Seventeen rounds of edits to a minibinder against a UPF0213 protein

The target is the UPF0213 protein SAMN05421784_10485 from Enterobacterales, and the sequence shown may be one domain of it. The binder is a minibinder, a small helical protein of 66 residues. All that follows is computed: structures and outcomes alike are model predictions, and no assay stands behind them.

Target sequence: MNIKESNWYIYLIRTQSGSLYTGITTDISRRLMQHASGKGAKALRGKGPLILVYQSLVKDRETALKVEYRIKKLSKRQKERLIMLQPLCITTYLVTFGLSEKFLTQSVNP

Starting binder sequence: ESLVRELFRVARRVIEEAESEESIEYARQLWRIVERAIAAESPEERRRLVREFRRVLREYERRAAQ

In silico complex, binder last:
Amino acid sequence: MNIKESNWYIYLIRTQSGSLYTGITTDISRRLMQHASGKGAKALRGKGPLILVYQSLVKDRETALKVEYRIKKLSKRQKERLIMLQPLCITTYLVTFGLSEKFLTQSVNP
Amino acid sequence: ESLVRELFRVARRVIEEAESEESIEYARQLWRIVERAIAAESPEERRRLVREFRRVLREYERRAAQ
Repeated sequence: MNIKESNWYIYLIRTQSGSLYTGITTDISRRLMQHASGKGAKALRGKGPLILVYQSLVKDRETALKVEYRIKKLSKRQKERLIMLQPLCITTYLVTFGLSEKFLTQSVNP
Repeated sequence: ESLVRELFRVARRVIEEAESEESIEYARQLWRIVERAIAAESPEERRRLVREFRRVLREYERRAAQ
């Protein structure tokens, strides 16, 4: 069995108050259930209902962490645009908004 | 390559300036074309997508001028 069989996802959740939470996971459905039941992120506890508003597949865990960091630095307006556009590939989208290609080059499979 | 890079720059402007639901729908449409152009396997397919991008962009510009 190969050790790299899991896919990684970046995702955004909207809380009842309208705030946005950014996370990464290998299993979107499982992670959402954890958040909804109060067994996930402490910041989301009691903030339901929770709505998944964006998800994108990324190449590996390292990429997911870098993308998560970059998305967390976006303004609320920038996150709302991302959500409205629903980009198929988040790394491609982030390049368009001024992120270093060096960051994305490290994340792209050779 | 250089054609795809030009599409990036133009799509970025439309995305950043879009304010109405209609203009955001055009921005999404333009972005989908960019994504397809990146995935394109032949120069002919890329050129076709560039032409489609320009057509959609001109329609967006016409509506913005109204």

The site lies near the target's C-terminal end. One helix offers Arg81, Met84 and Leu85, a loop carries Gln86, Pro87, Leu88 and Cys89, and a further helix presents Thr92, Tyr93, Val95, Thr96 and Phe97. Much of this surface is greasy, with a positive charge at Arg81. The binder residues discussed here sit mostly on its first two helices, joined by a loop around Ala18.

What happens if the starting binder takes I15L on helix 1, A18R in the loop and A27F on helix 2? This mutant is predicted to bind worse, so the starting binder remains the parent sequence. Neither version has a reliably placed interface, so there are no contacts to explain the drop, and the three edits can't be told apart.

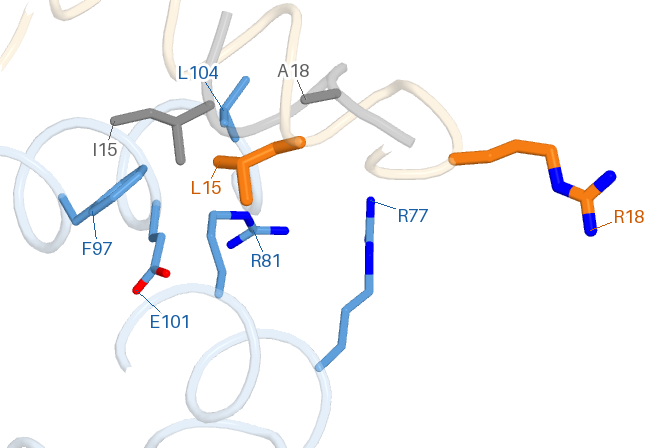
I15L and A18R near the target's Arg77, Arg81, Phe97, Glu101 and Leu104 (blue), with old side chains in gray, new ones in orange, and the old binder laid onto the new pose. Here and below, any dashes link polar atoms that lie close in one sampled model; the description keeps to bonds found in a majority of the models.

What do I15M and E16A on helix 1 do, together with E35R on helix 2? The mutant is less likely to bind, by the model, and is set aside. E35R swaps a negative charge for a positive one, but the binder's position is again too uncertain, before and after, to say what that changes.

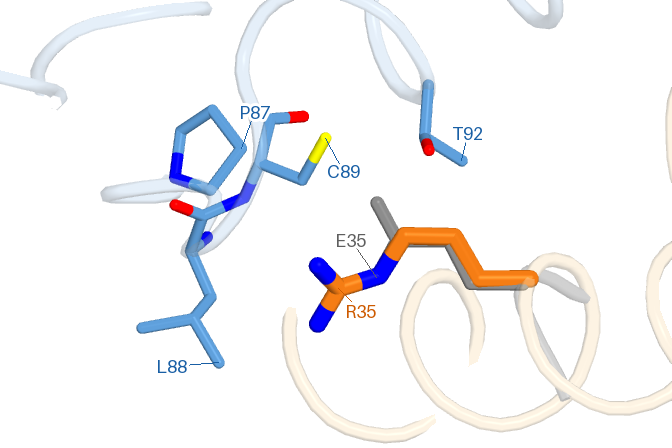
E35R near the target's Pro87, Leu88, Cys89 and Thr92, with the old binder laid onto the new pose.

How does the binder respond to F8M and V10E on helix 1 with W31F on helix 2? The trio is predicted to boost binding, and it becomes the parent sequence. A dependable pose now appears. Met8 rests against the target's Val95 and Thr96, while Phe31 sits among Leu85, Pro87, Thr92, Tyr93 and Thr96. Glu10 makes no lasting contact. A smaller aromatic ring may suit position 31 better than the bulky Trp, though the edits were not tested apart.

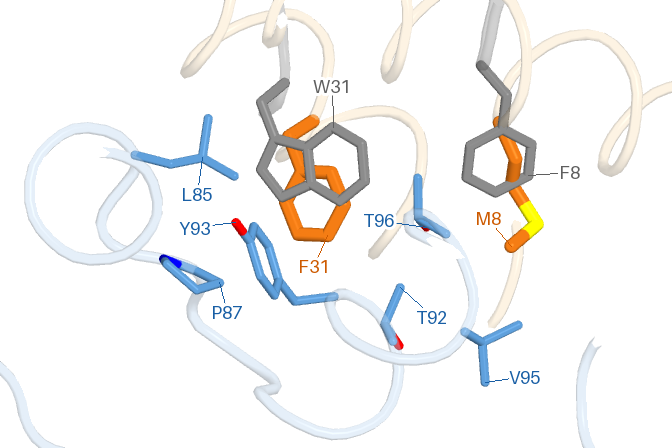
W31F and F8M beside the target's Leu85, Pro87, Thr92, Tyr93, Val95 and Thr96.

Can the end of helix 1 and the loop after it take R12Y, I15F and A18E? Together they are predicted to be harmful, and the parent sequence stays. In the parent, Arg12 lies along the target's Thr96 and Phe97 and its side chain hydrogen-bonds to the backbone of Phe97. Ile15 nestles against Arg81, Leu85 and Phe97, and the binder's own backbone at positions 15 and 18 hydrogen-bonds to Arg81. None of this can be placed with confidence in the mutant. Two larger aromatic rings may crowd the area, but the blame can't be divided.

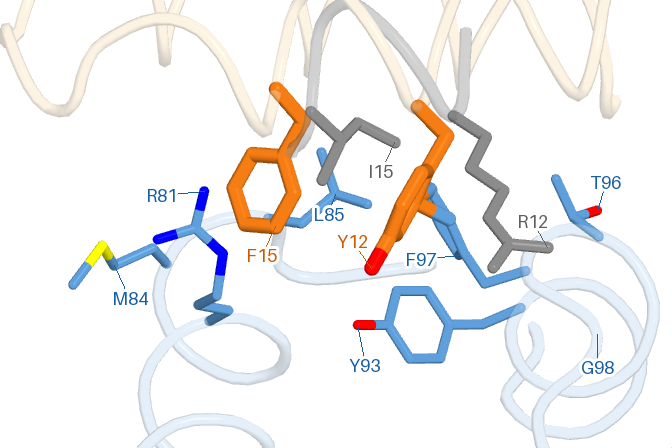
I15F and R12Y near the target's Arg81, Met84, Leu85, Tyr93, Thr96, Phe97 and Gly98.

What does E35M do on its own, on helix 2? This single edit is expected to reduce affinity greatly, and it is dropped. The side chain of Glu35 hydrogen-bonds to the target backbone at Leu88 and Cys89 and also leans on Leu88 and Thr92. Met is of similar length but uncharged, and it probably can't replace those hydrogen bonds; the mutant has no dependable pose.

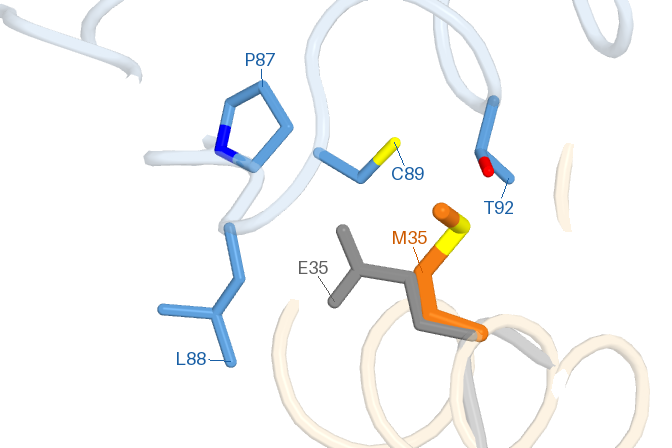
E35M near the target's Pro87, Leu88, Cys89 and Thr92, with the mutant laid onto the earlier pose.

What if helix 2 receives A27V, R28M and F31N at once? The mutant is predicted to bind far worse, leaving the parent sequence as it was. Ala27 only grazes the target's Leu85, but Arg28 hydrogen-bonds to the backbone of Met84 and lies over Leu85, and Phe31 fills its greasy surroundings. Asn is small and polar where an aromatic ring had been, a likely part of the loss, though the three edits arrive together.

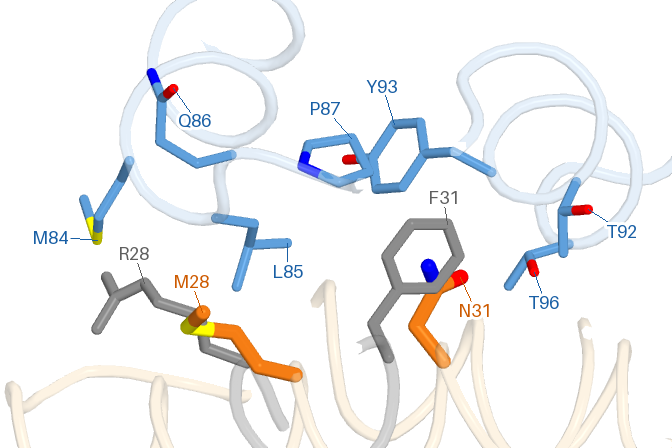
F31N and R28M near the target's Met84, Leu85, Gln86, Pro87, Thr92, Tyr93 and Thr96.

How do R5Q on helix 1 and A27S and E35I on helix 2 fare as a set? By the model, this mutant is much less likely to bind, and it is not kept. Arg5 and Ala27 make only glancing contact in the parent, with the target's Val108 and Leu85. Glu35 does more, through its hydrogen bonds to the loop backbone, and Ile has no polar group with which to make them. That may be the main cost, but this set alone can't prove it.

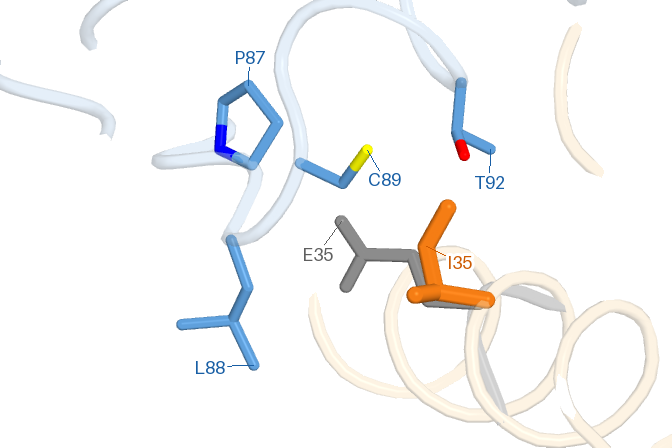
E35I near the target's Pro87, Leu88, Cys89 and Thr92, with the mutant laid onto the earlier pose.

What follows from I38G, a lone edit further along helix 2? It is predicted to bind far better, and this mutant is the new parent sequence. The result is surprising on its face, since Ile38 rests on the target's Thr92, Gly38 has no lasting contact, and glycine usually loosens a helix. The one gain is that Glu35 now also touches Cys89. Removing a bulky side chain may let its neighbors settle closer, but the contacts don't fully explain so large an effect.

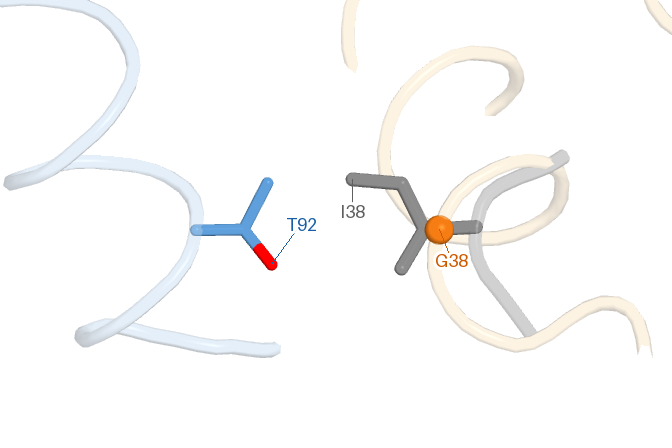
I38G beside the target's Thr92.

What does R28V change on helix 2? It is expected to reduce affinity sharply, and the parent sequence holds. Val28 still covers the target's Leu85, but the hydrogen bond to the backbone of Met84 is gone, as is Ile15's contact with Arg81. Val has no polar group to make that bond, which probably accounts for much of the loss.

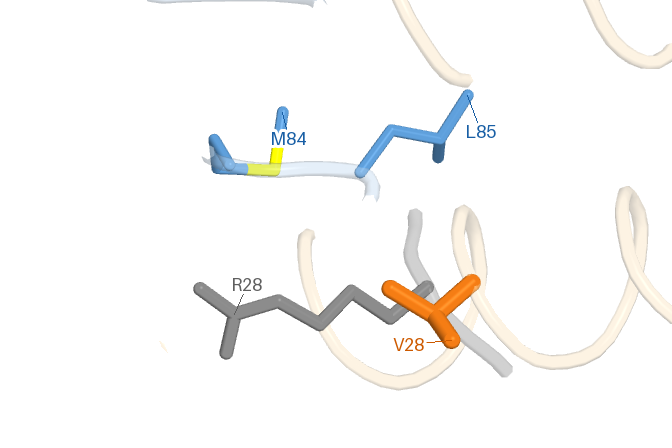
R28V beside the target's Met84 and Leu85.

Can helix 2 accept R28L, R32Q and E35R together? The combination is predicted to be very harmful, and it goes no further. In the parent, all three side chains hydrogen-bond to the target's backbone: Arg28 at Met84, Arg32 at Gln86, and Glu35 at Leu88 and Cys89. The mutant has no trustworthy pose. Losing several polar anchors at once is a plausible cause, but no single edit can be singled out.

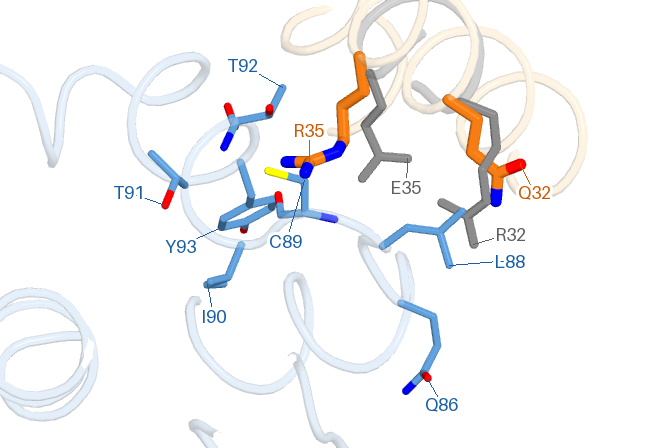
E35R and R32Q near the target's Gln86, Leu88, Cys89, Ile90, Thr91, Thr92 and Tyr93, with the mutant laid onto the earlier pose.

What about R12Q and E16K on helix 1, with V34L on helix 2? This mutant is predicted to bind far worse, so the parent sequence is unchanged. Much of the packing survives: Gln12 still lies against the target's Thr96 and Phe97, Lys16 still meets Phe97, and Leu34 sits more firmly on Thr96 than Val34 did. What disappears is Arg12's hydrogen bond to the backbone of Phe97, perhaps because Gln is shorter. The other two edits may contribute.

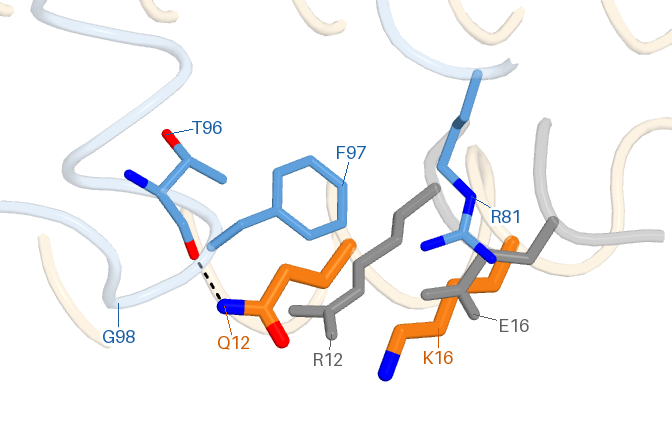
R12Q and E16K near the target's Arg81, Thr96, Phe97 and Gly98.

And R12P alone, at that same place on helix 1? Binding is predicted to diminish greatly, and the edit is rejected. Pro12 keeps touching the target's Thr96 and Phe97, and the backbone at Ala18 gains a hydrogen bond to Arg81. Yet the bond from position 12 to Phe97's backbone is lost, along with Glu35's contact with Cys89. Proline has no polar side chain and tends to disrupt helices, so either property could be to blame.

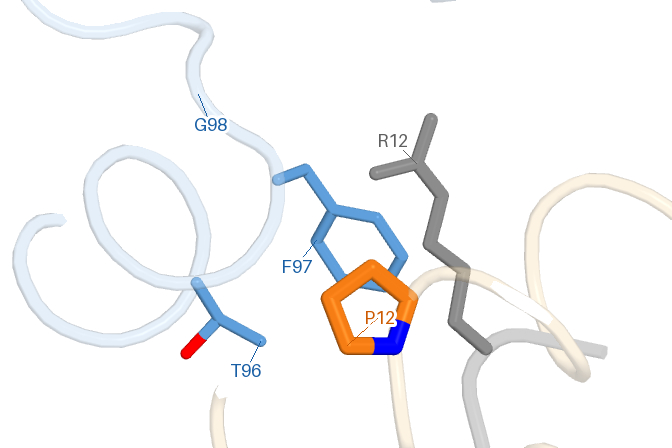
R12P beside the target's Thr96, Phe97 and Gly98.

What do L3P, R5E and E16L do together on helix 1? The mutant is predicted to enhance binding, and it takes over as the parent sequence. Glu16 had met only the target's Phe97, whereas Leu16 lies against both Phe97 and Arg81. Arg12's hydrogen bond moves from the backbone of Phe97 to that of Thr96. Pro3 and Glu5 have no steady contact, and Arg5 had merely brushed Val95. A greasy side chain plausibly suits Phe97 better than a charged one, but E16L was not tried alone.

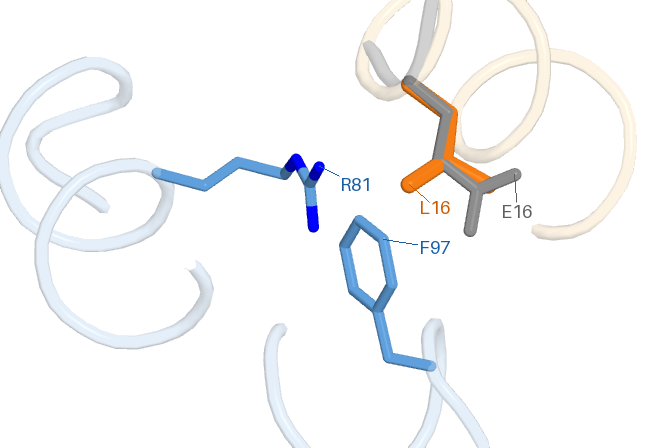
E16L beside the target's Arg81 and Phe97.

How does F31L, a single edit in the middle of helix 2, compare? By the model it is far less likely to bind, and the parent sequence stays. Leu31 keeps the target's Pro87 and Tyr93 but gives up Leu85, Thr92 and Thr96, and the whole pose shifts. Leu is greasy but smaller and not aromatic, so it probably fills this spot poorly.

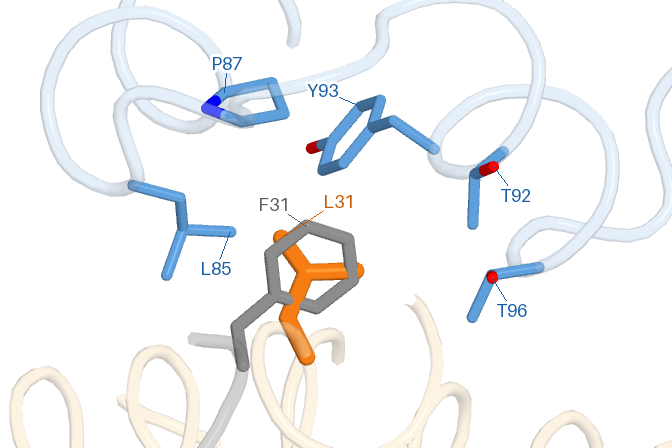
F31L near the target's Leu85, Pro87, Thr92, Tyr93 and Thr96.

Does E35M behave differently now that the surrounding sequence has changed? No: it is again predicted to be severely harmful, and it is discarded. Glu35 now contacts the target's Cys89 as well as Leu88 and Thr92, and still hydrogen-bonds to the loop backbone. With Met the pose is once more unreliable, which fits the loss of a polar, charged group.

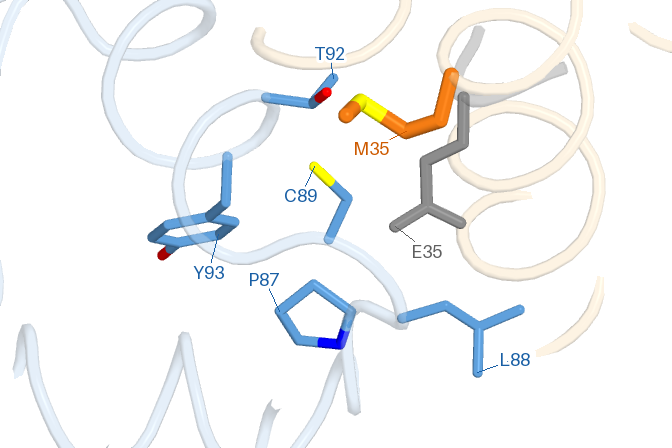
E35M near the target's Pro87, Leu88, Cys89, Thr92 and Tyr93, with the mutant laid onto the earlier pose.

Would R28N, a polar replacement on helix 2, serve in place of Arg? It is expected to reduce affinity by a wide margin, and the parent sequence is retained. Asn28 still touches the target's Leu85 but makes no hydrogen bond to Met84's backbone. Asn is polar yet much shorter than Arg, so reach as well as polarity seems to matter.

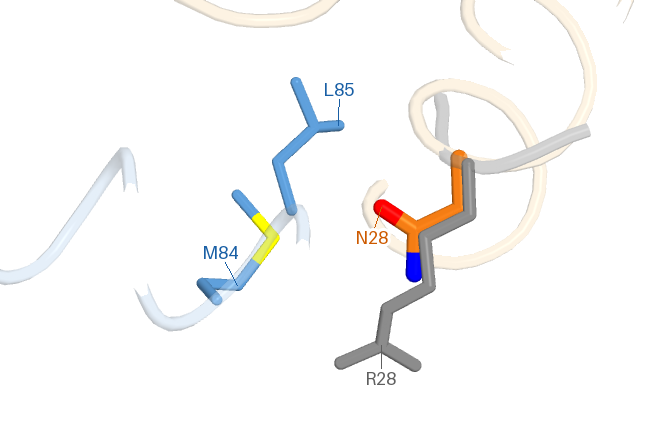
R28N beside the target's Met84 and Leu85.

What becomes of the interface with I15T on helix 1 and I24S and F31E on helix 2? The mutant is predicted to bind far worse and is not adopted. Ile15 had covered the target's Arg81, Leu85 and Phe97, Ile24 had rested on Met84, and Phe31 had filled its greasy pocket. All three become polar, and no confident placement remains. Polar groups probably suit these greasy contacts badly, though the shares of the loss are unknown.

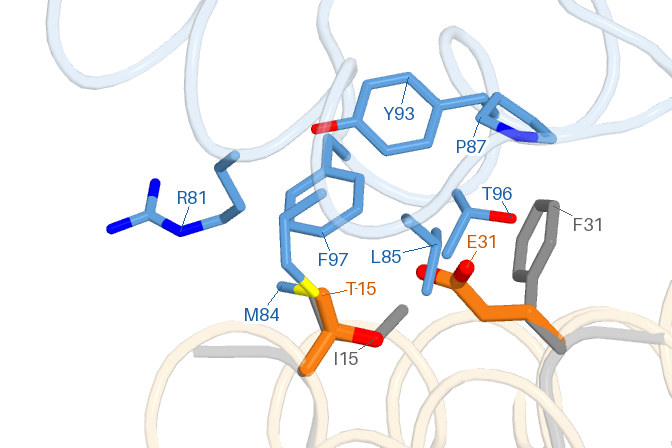
F31E and I15T near the target's Arg81, Met84, Leu85, Pro87, Tyr93, Thr96 and Phe97, with the mutant laid onto the earlier pose.

The overall best is therefore the mutant that brought in L3P, R5E and E16L, on top of F8M, V10E, W31F and I38G. It is predicted to bind far better than the starting binder, with a confidently modelled interface.

Final binder sequence: ESPVEELMREARRVILEAESEESIEYARQLFRIVERAGAAESPEERRRLVREFRRVLREYERRAAQ

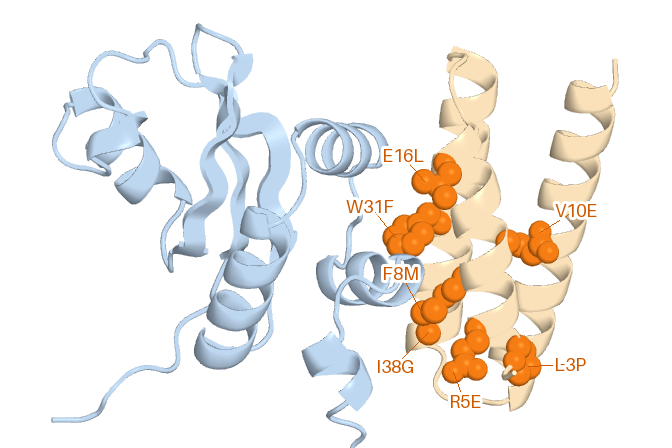
The whole final complex, with the target in pale blue, the binder in pale orange, and the side chains that differ from the start as orange spheres.

What does this target want from a binder? The predictions favor two kinds of contact working together. The first is greasy packing. Position 31 favors Phe: Leu alone is predicted to be far worse, and Asn and Glu fail in company. Ile15 and Ile24 cover Arg81, Met84, Leu85 and Phe97, and every set that replaces either one loses, though neither was tested alone. Met8 and Leu16 look favorable, but each arrived with other edits.

The second is a set of long, polar side chains that hydrogen-bond to the target's backbone. Arg28 and Glu35 have the clearest support, since single replacements at both are predicted to be very costly. Arg12 also looks important, although its only solo test was proline, which brings problems of its own. Arg32 seems to play a similar part, but was changed only within a set.

The predictions advise against trading these polar anchors for side chains that merely keep the packing, and against placing polar groups where Phe31 and the isoleucines sit. They also favor Gly at position 38, a reminder that giving up a contact can sometimes help, even when the reason stays unclear.